# A nanobody against a HIT domain-containing protein

The starting design was a 114-residue nanobody (VHH) set against a HIT domain-containing protein. All structures and binding effects described here were computed, not measured.

Target sequence: MTNPAYDPDNIFAKILKGEIPSVKLYEDDDTLAFMDVMPQATGHLLVIPKAASRNMLDADPAVLSRLMPMVQKLAVAAKEAFDADGVSVAQFNEAAAGQTVNHLHFHIIPRHEGVPLKAHAGKMEDIEVLKANAEKIKAAL

Starting nanobody: QVQLVETGGGLVQPGGSLRLSCTASGFTIENRILTWYRQAPGKQRELVAVIIEAWDYTNYTDSVRGRFTISRDNTKNMVYLQMNSLKPEDTAVYYCNVYMIGSWGQGTQVTVSS

Backbone model:
């Protein structure tokens, strides 16, 4: 079986092109980080490479090597920003494993003991809440 | 179960108007990012318009700005694209799409020719 091709019409590719707005946290030549608009917990953020990789199964290892230090830095910042008890870092490969957007992305989700993860709901978070949370994370970078 | 159905396309002369409709089923469009895309023969699908009600945000690709208007009706679960002052360059199959919904409909053909 051949791996599915990268679809340039996916929503994260559109965010990278500036077609869909985002609440940005960090950007350099290789990486974009932004707030998840349907957060599963306060401070839920995403880190993506600018390179067109579908997921970890087709990604260039050099892209992964450049991306992971920023994933670490943002996880530390997110934990500090929300005084979290822990942080989930997750990445999924294909629909069977829970991938819904076919552009490589890492979830970073601050967690508090006793607070369950929200289901991935169809309701977008208020932009002012997302902006305020983004400022907390940026201040802890 | 999840479905998007585009209607309202057709053949129209330059300068004419069409209103496209997109009916969503299997989910609600309320509080979603709603878009229209188009694909001309031999070209990649391109963004035409976006509306984000929760953020009071709309935007358009430059070639349609001022001519096209995206709108929505949450009670009918429908997305619209009003297309005015149509040009031959607008000839394409038009698709609606919804953030985090991973399927495309069949689209609706718009043909602008004299």
């Amino acid at each position: 079986m051949t791996n599915p091709a990268y679809d340039p019409d996916n929503i994260f590719a559109k965010i990278l092109k500036g077609e869909i707005p985002s609440v940005k946290l960090y950007e350099d030549d290789d990486t974009l980080a932004f707030m998840d608009v349907m957060p599963q917990a306060t401070g839920h953020l995403l880190v993506i490479p600018k390179a067109a990789s579908r997921n970890m199964l087709d990604a260039d290892p050099a892209v992964l090597s450049r991306l992971m230090p920023m994933v670490q830095k943002l996880a530390v910042a997110a934990k500090e920003a929300f005084d979290a008890d822990g942080v989930s870092v997750a990445q999924f490969n294909e629909a069977a494993a829970g991938q819904t957007v076919n552009h490589l992305h890492f979830h970073i989700i601050p967690r508090h003991e006793g607070v369950p993860l929200k289901a991935h709901a169809g309701k977008m978070e208020d932009i002012e809440v997302l902006k305020a949370n983004a400022e907390k994370i940026k201040a802890a970078l | 179960q999840v479905q998007l159905v585009e209607t309202g396309g057709g053949l129209v002369q330059p300068g004419g108007s069409l209103r496209l409709s997109c009916t969503a089923s299997g989910f609600t469009i309320e509080n979603r990012i709603l878009t229209w895309y188009r694909q001309a023969p031999g070209k990649q699908r391109e963004l035409v318009a976006v509306i984000i009600e929760a953020w009071d945000y709309t935007n358009y690709t430059d070639s349609v700005r001022g001519r096209f208007t995206i709108s929505r009706d949450n009670t009918k679960n429908m997305v619209y694209l009003q297309m005015n002052s149509l040009k031959p360059e607008d000839t394409a199959v038009y698709y609606c799409n919804v953030y985090m919904i991973g399927s495309w409909g069949q689209g609706t053909q718009v043909t602008v020719s004299s």

Numbering runs sequentially along each chain, not by an antibody scheme. In the binder's CDR1, Asn31 lay against target Lys123, Arg32 against Gly122, and Ile33 against Ile20 and Met124. In CDR2, Trp55 covered target Pro21, Val37, Met124 and Ile127 and hydrogen-bonded to the Glu125 backbone, while binder Ile52 and Tyr57 also met Pro21. In CDR3, Tyr99 touched target Ile11, Val37 and Met38, and Met100 reached Val101. The framework contacted target Asp9, Lys14 and Glu19.

Each variant was made from the best design so far, called the parent sequence.

## CDR1 and the neighboring loops

The predicted effect of p.Asn31Arg + p.Met100Tyr on binding was unfavorable. The original side chains had rested on target Lys123 and Val101, respectively. The variant could not be placed reliably, so no contact explained the loss, and neither mutation could be singled out.

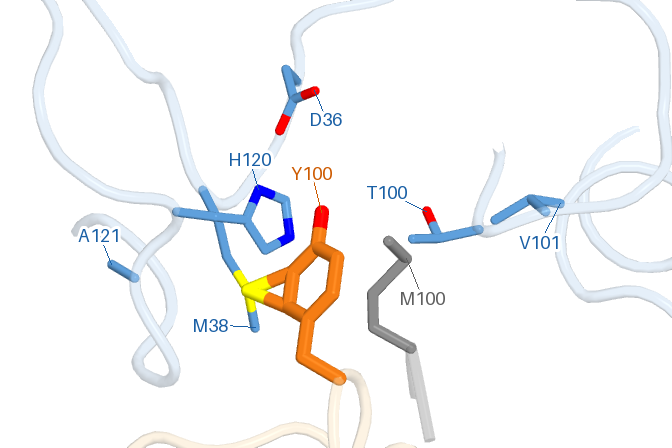
Binder p.Met100Tyr near target Met38 and Val101, with the old side chain gray, the new one orange and target residues blue. The close-ups each come from a single predicted structure, whose polar contacts are dashed; the text goes by what most predictions agree on, which may be fewer bonds.

When p.Arg32Ile was modeled, the complex was destabilized. Arginine had lain against target Gly122, and no dependable pose emerged with isoleucine. A short, branched side chain may follow this loop's backbone less well than a long, polar one.

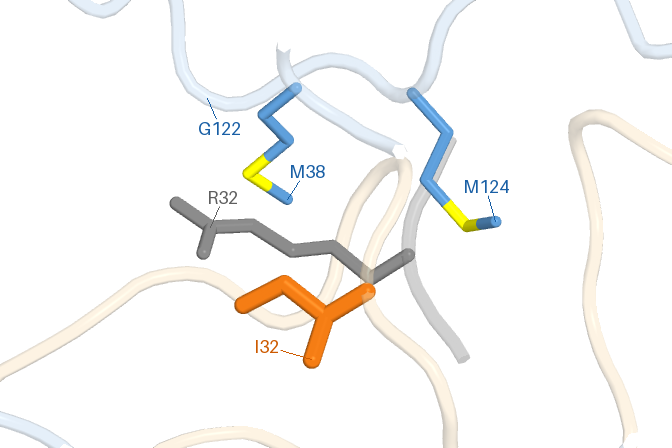
Binder p.Arg32Ile beside target Met38, Gly122 and Met124.

The model suggested that p.Arg32Ser + p.Trp55Met left affinity far lower than before. The binding geometry was uncertain. Losing the broad indole over target Pro21, Val37, Met124 and Ile127 was a plausible cause, although the arginine beside target Gly122 went with it.

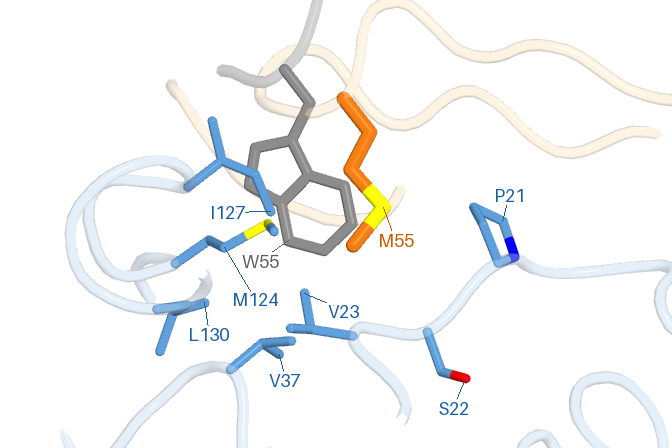
Binder p.Trp55Met among target Pro21, Val37, Met124 and Ile127.

Given p.Ile33Asp, the variant was expected to fall far short of the parent sequence in binding. Isoleucine had sat against the nonpolar Ile20 and Met124 of the target. No trustworthy pose was found, but burying a carboxylate there would probably strip it of water without offering a partner.

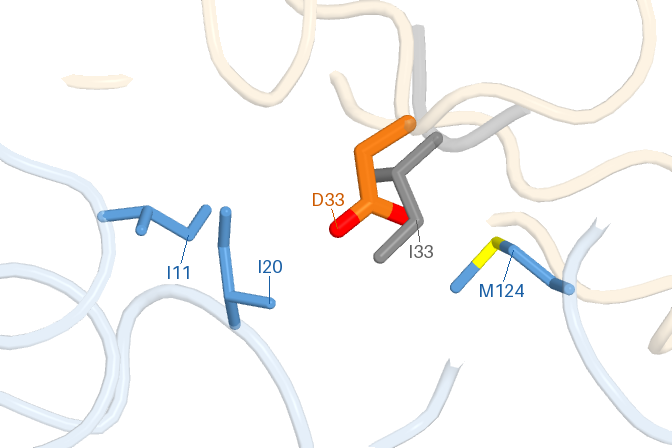
Binder p.Ile33Asp near target Ile11, Ile20 and Met124.

After p.Asn31Arg + p.Asn97Tyr, the binder was predicted to hold the target more tightly than the parent sequence did. Where Asn31 had simply leaned on target Lys123, Arg31 formed a salt bridge with Asp126 and hydrogen-bonded to the Met124 backbone, partly through its own main chain. Binder position 97 made no lasting target contact before or after.

The pose also shifted. Binder Arg32 gained a hydrogen bond to the target Gly122 backbone and Trp55 spread onto Ser22 and Val23, while binder Val50 eased off Ile20 and Tyr99 left Val37. The new polar contacts may have helped, but the mutations were not separated here. Both were carried forward.

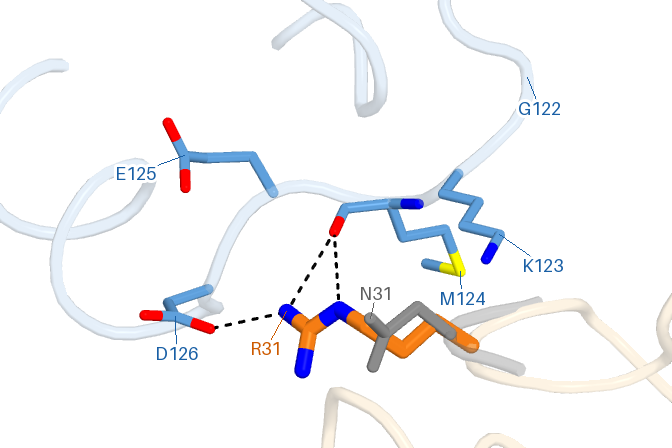
Binder p.Asn31Arg along the target stretch from Gly122 to Asp126.

## Around target Ile20, Pro21 and Met124

With p.Ile33Phe + p.Tyr57Phe, the binder's modeled hold loosened greatly. Phe33 kept target Ile20 and Met124 and added Ile11, while Phe57 touched Ile20 as well as Pro21. New hydrogen bonds appeared elsewhere, but binder Arg31 lost one to the target Met124 backbone, as did Tyr99 to the Asp9 backbone. Extra bulk at position 33 may have disturbed the fit, though the missing hydroxyl at 57 could also have mattered.

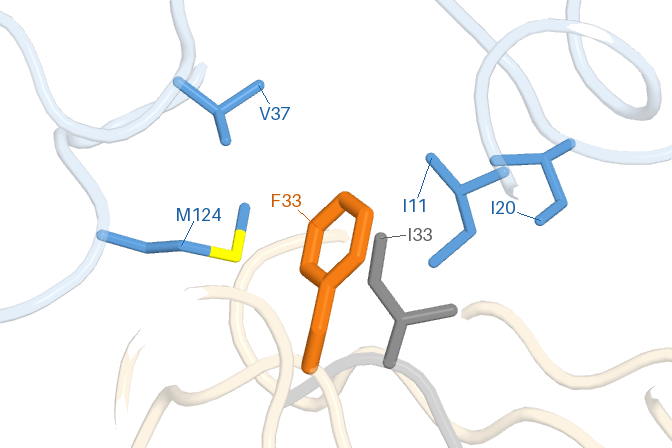
Binder p.Ile33Phe among target Ile11, Ile20, Val37 and Met124.

For binding, p.Arg31Lys + p.Tyr57Ile was computed to be strongly unfavorable. No reliable arrangement was obtained. Lysine kept the charge but perhaps could not reproduce arginine's bonding to target Met124 and Asp126, and isoleucine removed the ring that had rested on target Pro21.

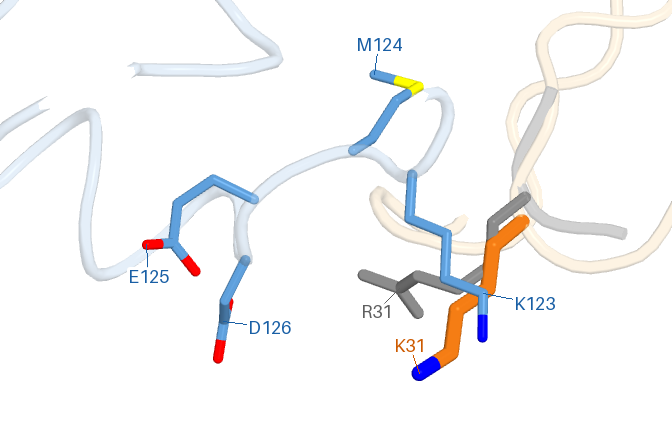
Binder p.Arg31Lys beside target Lys123, Met124, Glu125 and Asp126.

When p.Glu30Gly + p.Trp55Phe was modeled, the complex was severely destabilized, and its geometry was unclear. Glu30 had only grazed target Lys123, whereas Trp55 spanned a wide hydrophobic patch. Phenylalanine is smaller and lacks an indole NH to offer the target Glu125 backbone, making it the likelier cause, although glycine could have made CDR1 too flexible.

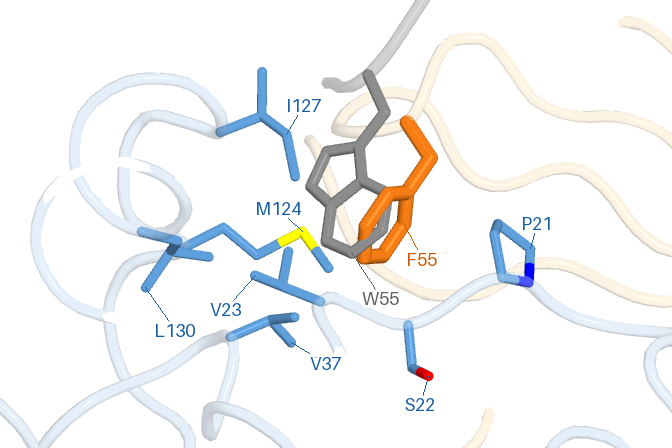
Binder p.Trp55Phe among target Pro21, Val23, Val37, Met124, Ile127 and Leu130.

The model suggested that p.Val50Leu left affinity much lower than before. Valine had just brushed target Glu19 and Ile20, and leucine settled against Ile20. The contacts did not explain so large a loss; possibly the longer side chain fitted only with strain.

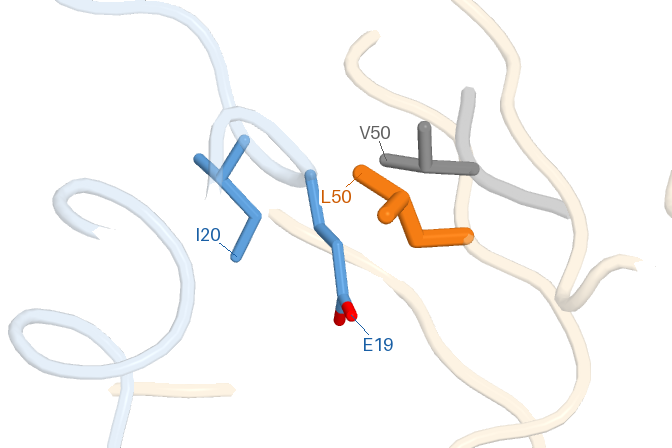
Binder p.Val50Leu next to target Glu19 and Ile20.

## The CDR3 and CDR1 contact patches

Given p.Met100Tyr, the variant was expected to surpass the parent sequence in binding. Methionine had touched target Met38 and Val101. Tyrosine kept both and extended to Ile11 and Val37, suggesting that a ring filled this nonpolar surface better. The mutation was carried forward.

This design differed from the unfavorable first variant only by p.Asn97Tyr. Binder Tyr97 therefore appeared to matter despite having no steady target contact, perhaps by supporting the shape of the loops.

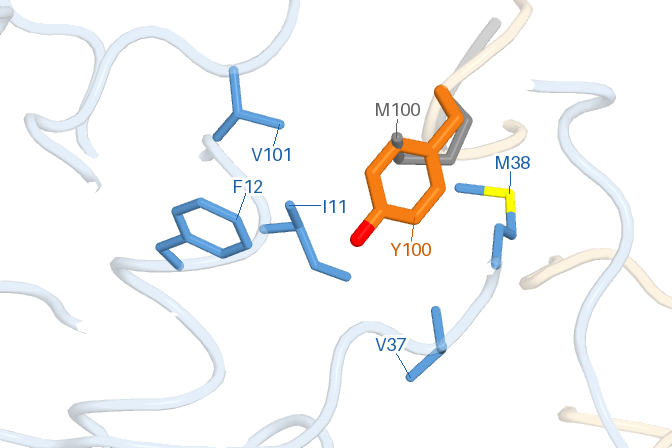
Binder p.Met100Tyr among target Ile11, Phe12, Val37, Met38 and Val101.

After p.Arg32Leu + p.Tyr57Arg, the binder was predicted to hold on far more loosely than the parent sequence did. No convincing pose emerged. Leucine removed a positive charge close to target Lys123, but its side chain could not hydrogen-bond to the Gly122 backbone. Arg57 also put a charge where a ring had met target Pro21. Either change could have been costly.

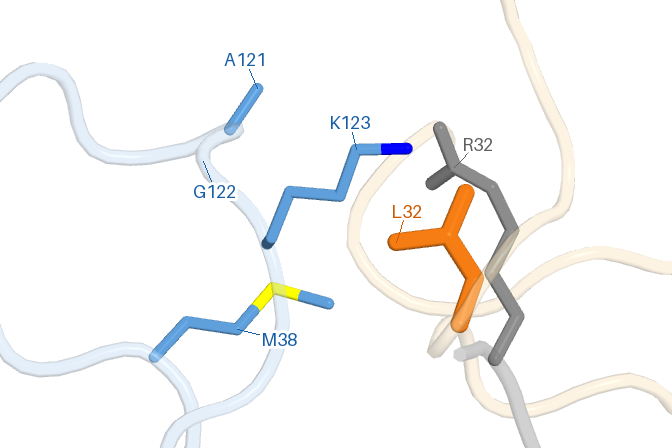
Binder p.Arg32Leu near target Met38, Ala121, Gly122 and Lys123.

With p.Tyr99Val, the computed hold on the target loosened sharply. Tyrosine had lain across target Asn10, Ile11 and Ile20 and hydrogen-bonded to the Asp9 backbone; valine reached only Ile11. Binder Thr28 also lost its hydrogen bond to target Lys123, and binder Tyr37 its contact with Asp9. The site seemed to need tyrosine's reach, and possibly its hydroxyl.

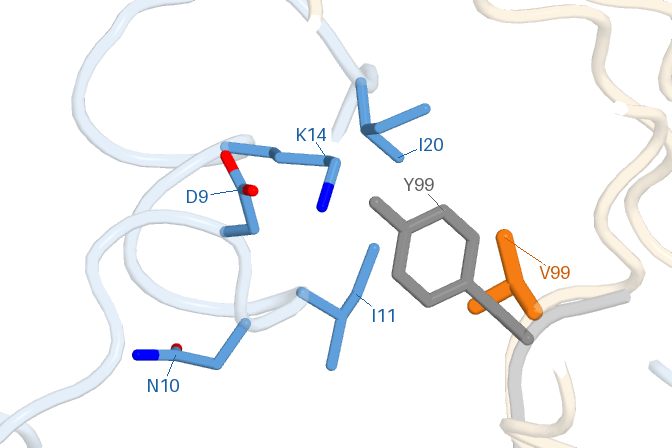
Binder p.Tyr99Val near target Asp9, Asn10, Ile11 and Ile20.

The prediction for p.Arg31Phe + p.Arg32Trp was unfavorable. Both rings lay on target Lys123, and Trp32 also met Met38 and Gly122. However, the salt bridge to target Asp126 disappeared, along with hydrogen bonds to Gly122, Lys123, Met124 and Glu125. Added nonpolar contact, here and around target Ile20, apparently did not compensate.

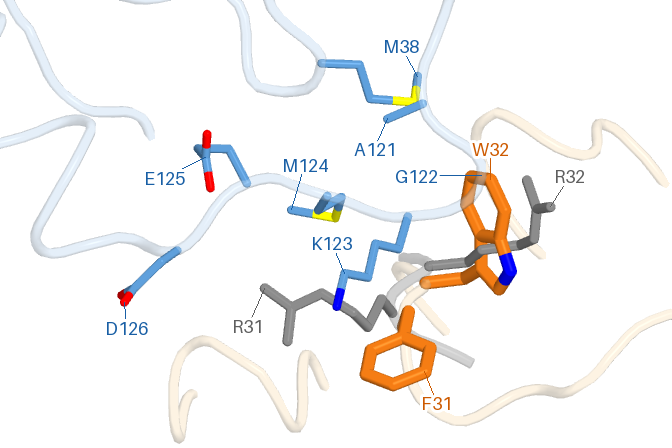
Binder p.Arg31Phe + p.Arg32Trp beside target Met38 and the stretch from Ala121 to Asp126.

When p.Tyr100Phe was modeled, the stability of the complex was essentially unaffected. Phenylalanine kept target Ile11, Val37 and Met38 but not Val101, and binder Leu47 regained contact with target Glu19. The ring thus seemed to matter more than the hydroxyl. The parent sequence retained Tyr100.

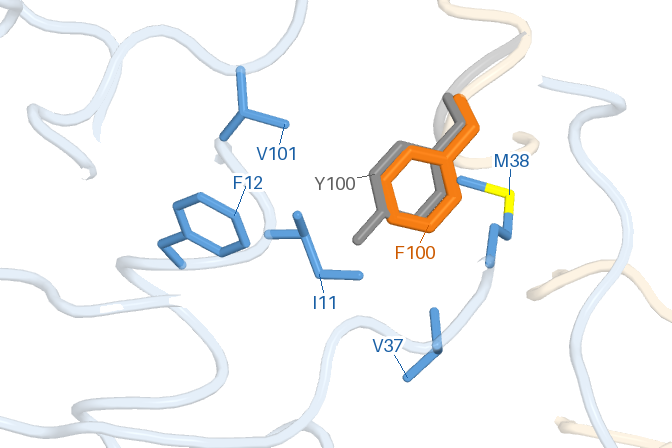
Binder p.Tyr100Phe among target Ile11, Val37, Met38 and Val101.

## Along target Lys123 to Ile127

The model suggested that p.Arg31Ile + p.Ala54Trp left affinity far below that of the parent sequence. The variant could not be positioned with confidence. Isoleucine had no charge to pair with target Asp126, and tryptophan may have crowded target Met124, Glu125 and Ile127, which alanine had only skimmed.

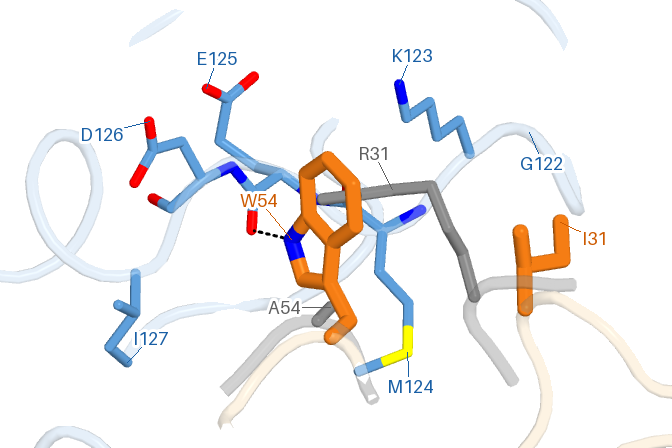
Binder p.Arg31Ile + p.Ala54Trp along the target stretch from Gly122 to Ile127.

Given p.Arg31Tyr, the variant was expected to fall short of the parent sequence in binding. Tyrosine rested on target Lys123 without arginine's bonds to Met124 and Asp126, and binder Thr28 lost its hydrogen bond to Lys123. As a lone mutation, it supported the inference that polar bonding suited this position better than aromatic packing.

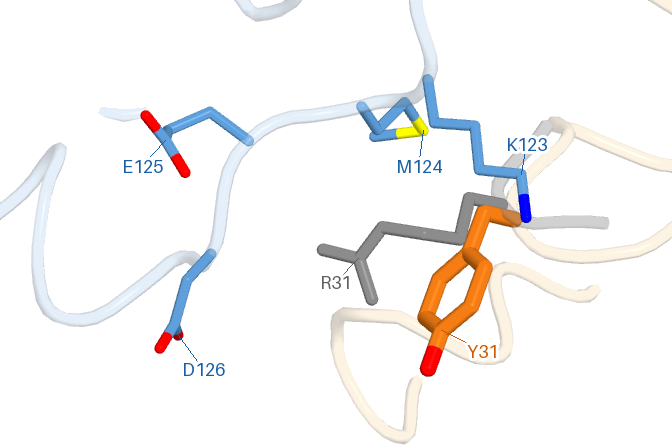
Binder p.Arg31Tyr beside target Lys123, Met124, Glu125 and Asp126.

## The whole interface

The best design carried p.Asn31Arg + p.Asn97Tyr + p.Met100Tyr. It was predicted to bind far better than the starting nanobody, with a confidently modeled interface.

Final nanobody: QVQLVETGGGLVQPGGSLRLSCTASGFTIERRILTWYRQAPGKQRELVAVIIEAWDYTNYTDSVRGRFTISRDNTKNMVYLQMNSLKPEDTAVYYCYVYYIGSWGQGTQVTVSS

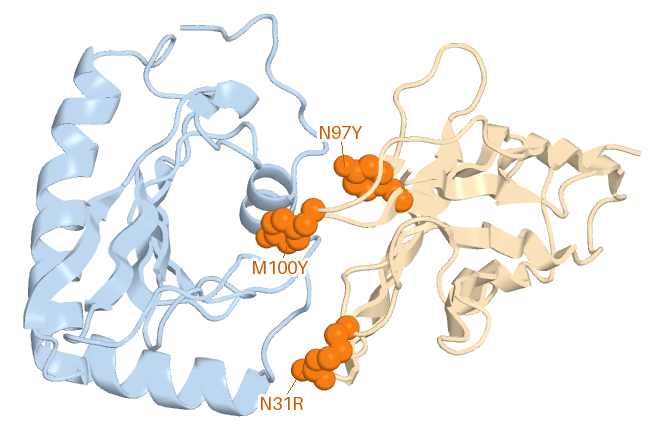
The final complex, with the target pale blue, the binder pale orange and side chains that differ from the start as orange spheres.

The predictions favored polar bonding along the target's Gly122 to Asp126 loop and aromatic cover of the nearby hydrophobic surface. On the binder, that meant Arg31 for target Asp126 and the Met124 backbone, and Arg32 for the Gly122 backbone. It also meant Trp55 across the patch around target Pro21 and Met124, Tyr99 reaching target Asp9 and Ile11, and tyrosine or phenylalanine at binder position 100 against target Val37 and Met38. Binder Ile33, Ile52 and Tyr57 completed the packing, and Tyr97 appeared to help indirectly.

The predictions disfavored a negative charge at binder position 33, a longer side chain at 50, a small one at 99, and nonpolar or aromatic replacements for either arginine. Shrinking Trp55, replacing Tyr57 and enlarging Ile33 or Ala54 also fared poorly, though only tested alongside other mutations. Extra packing was generally not favored when it came at the expense of existing hydrogen bonds to the target's backbone.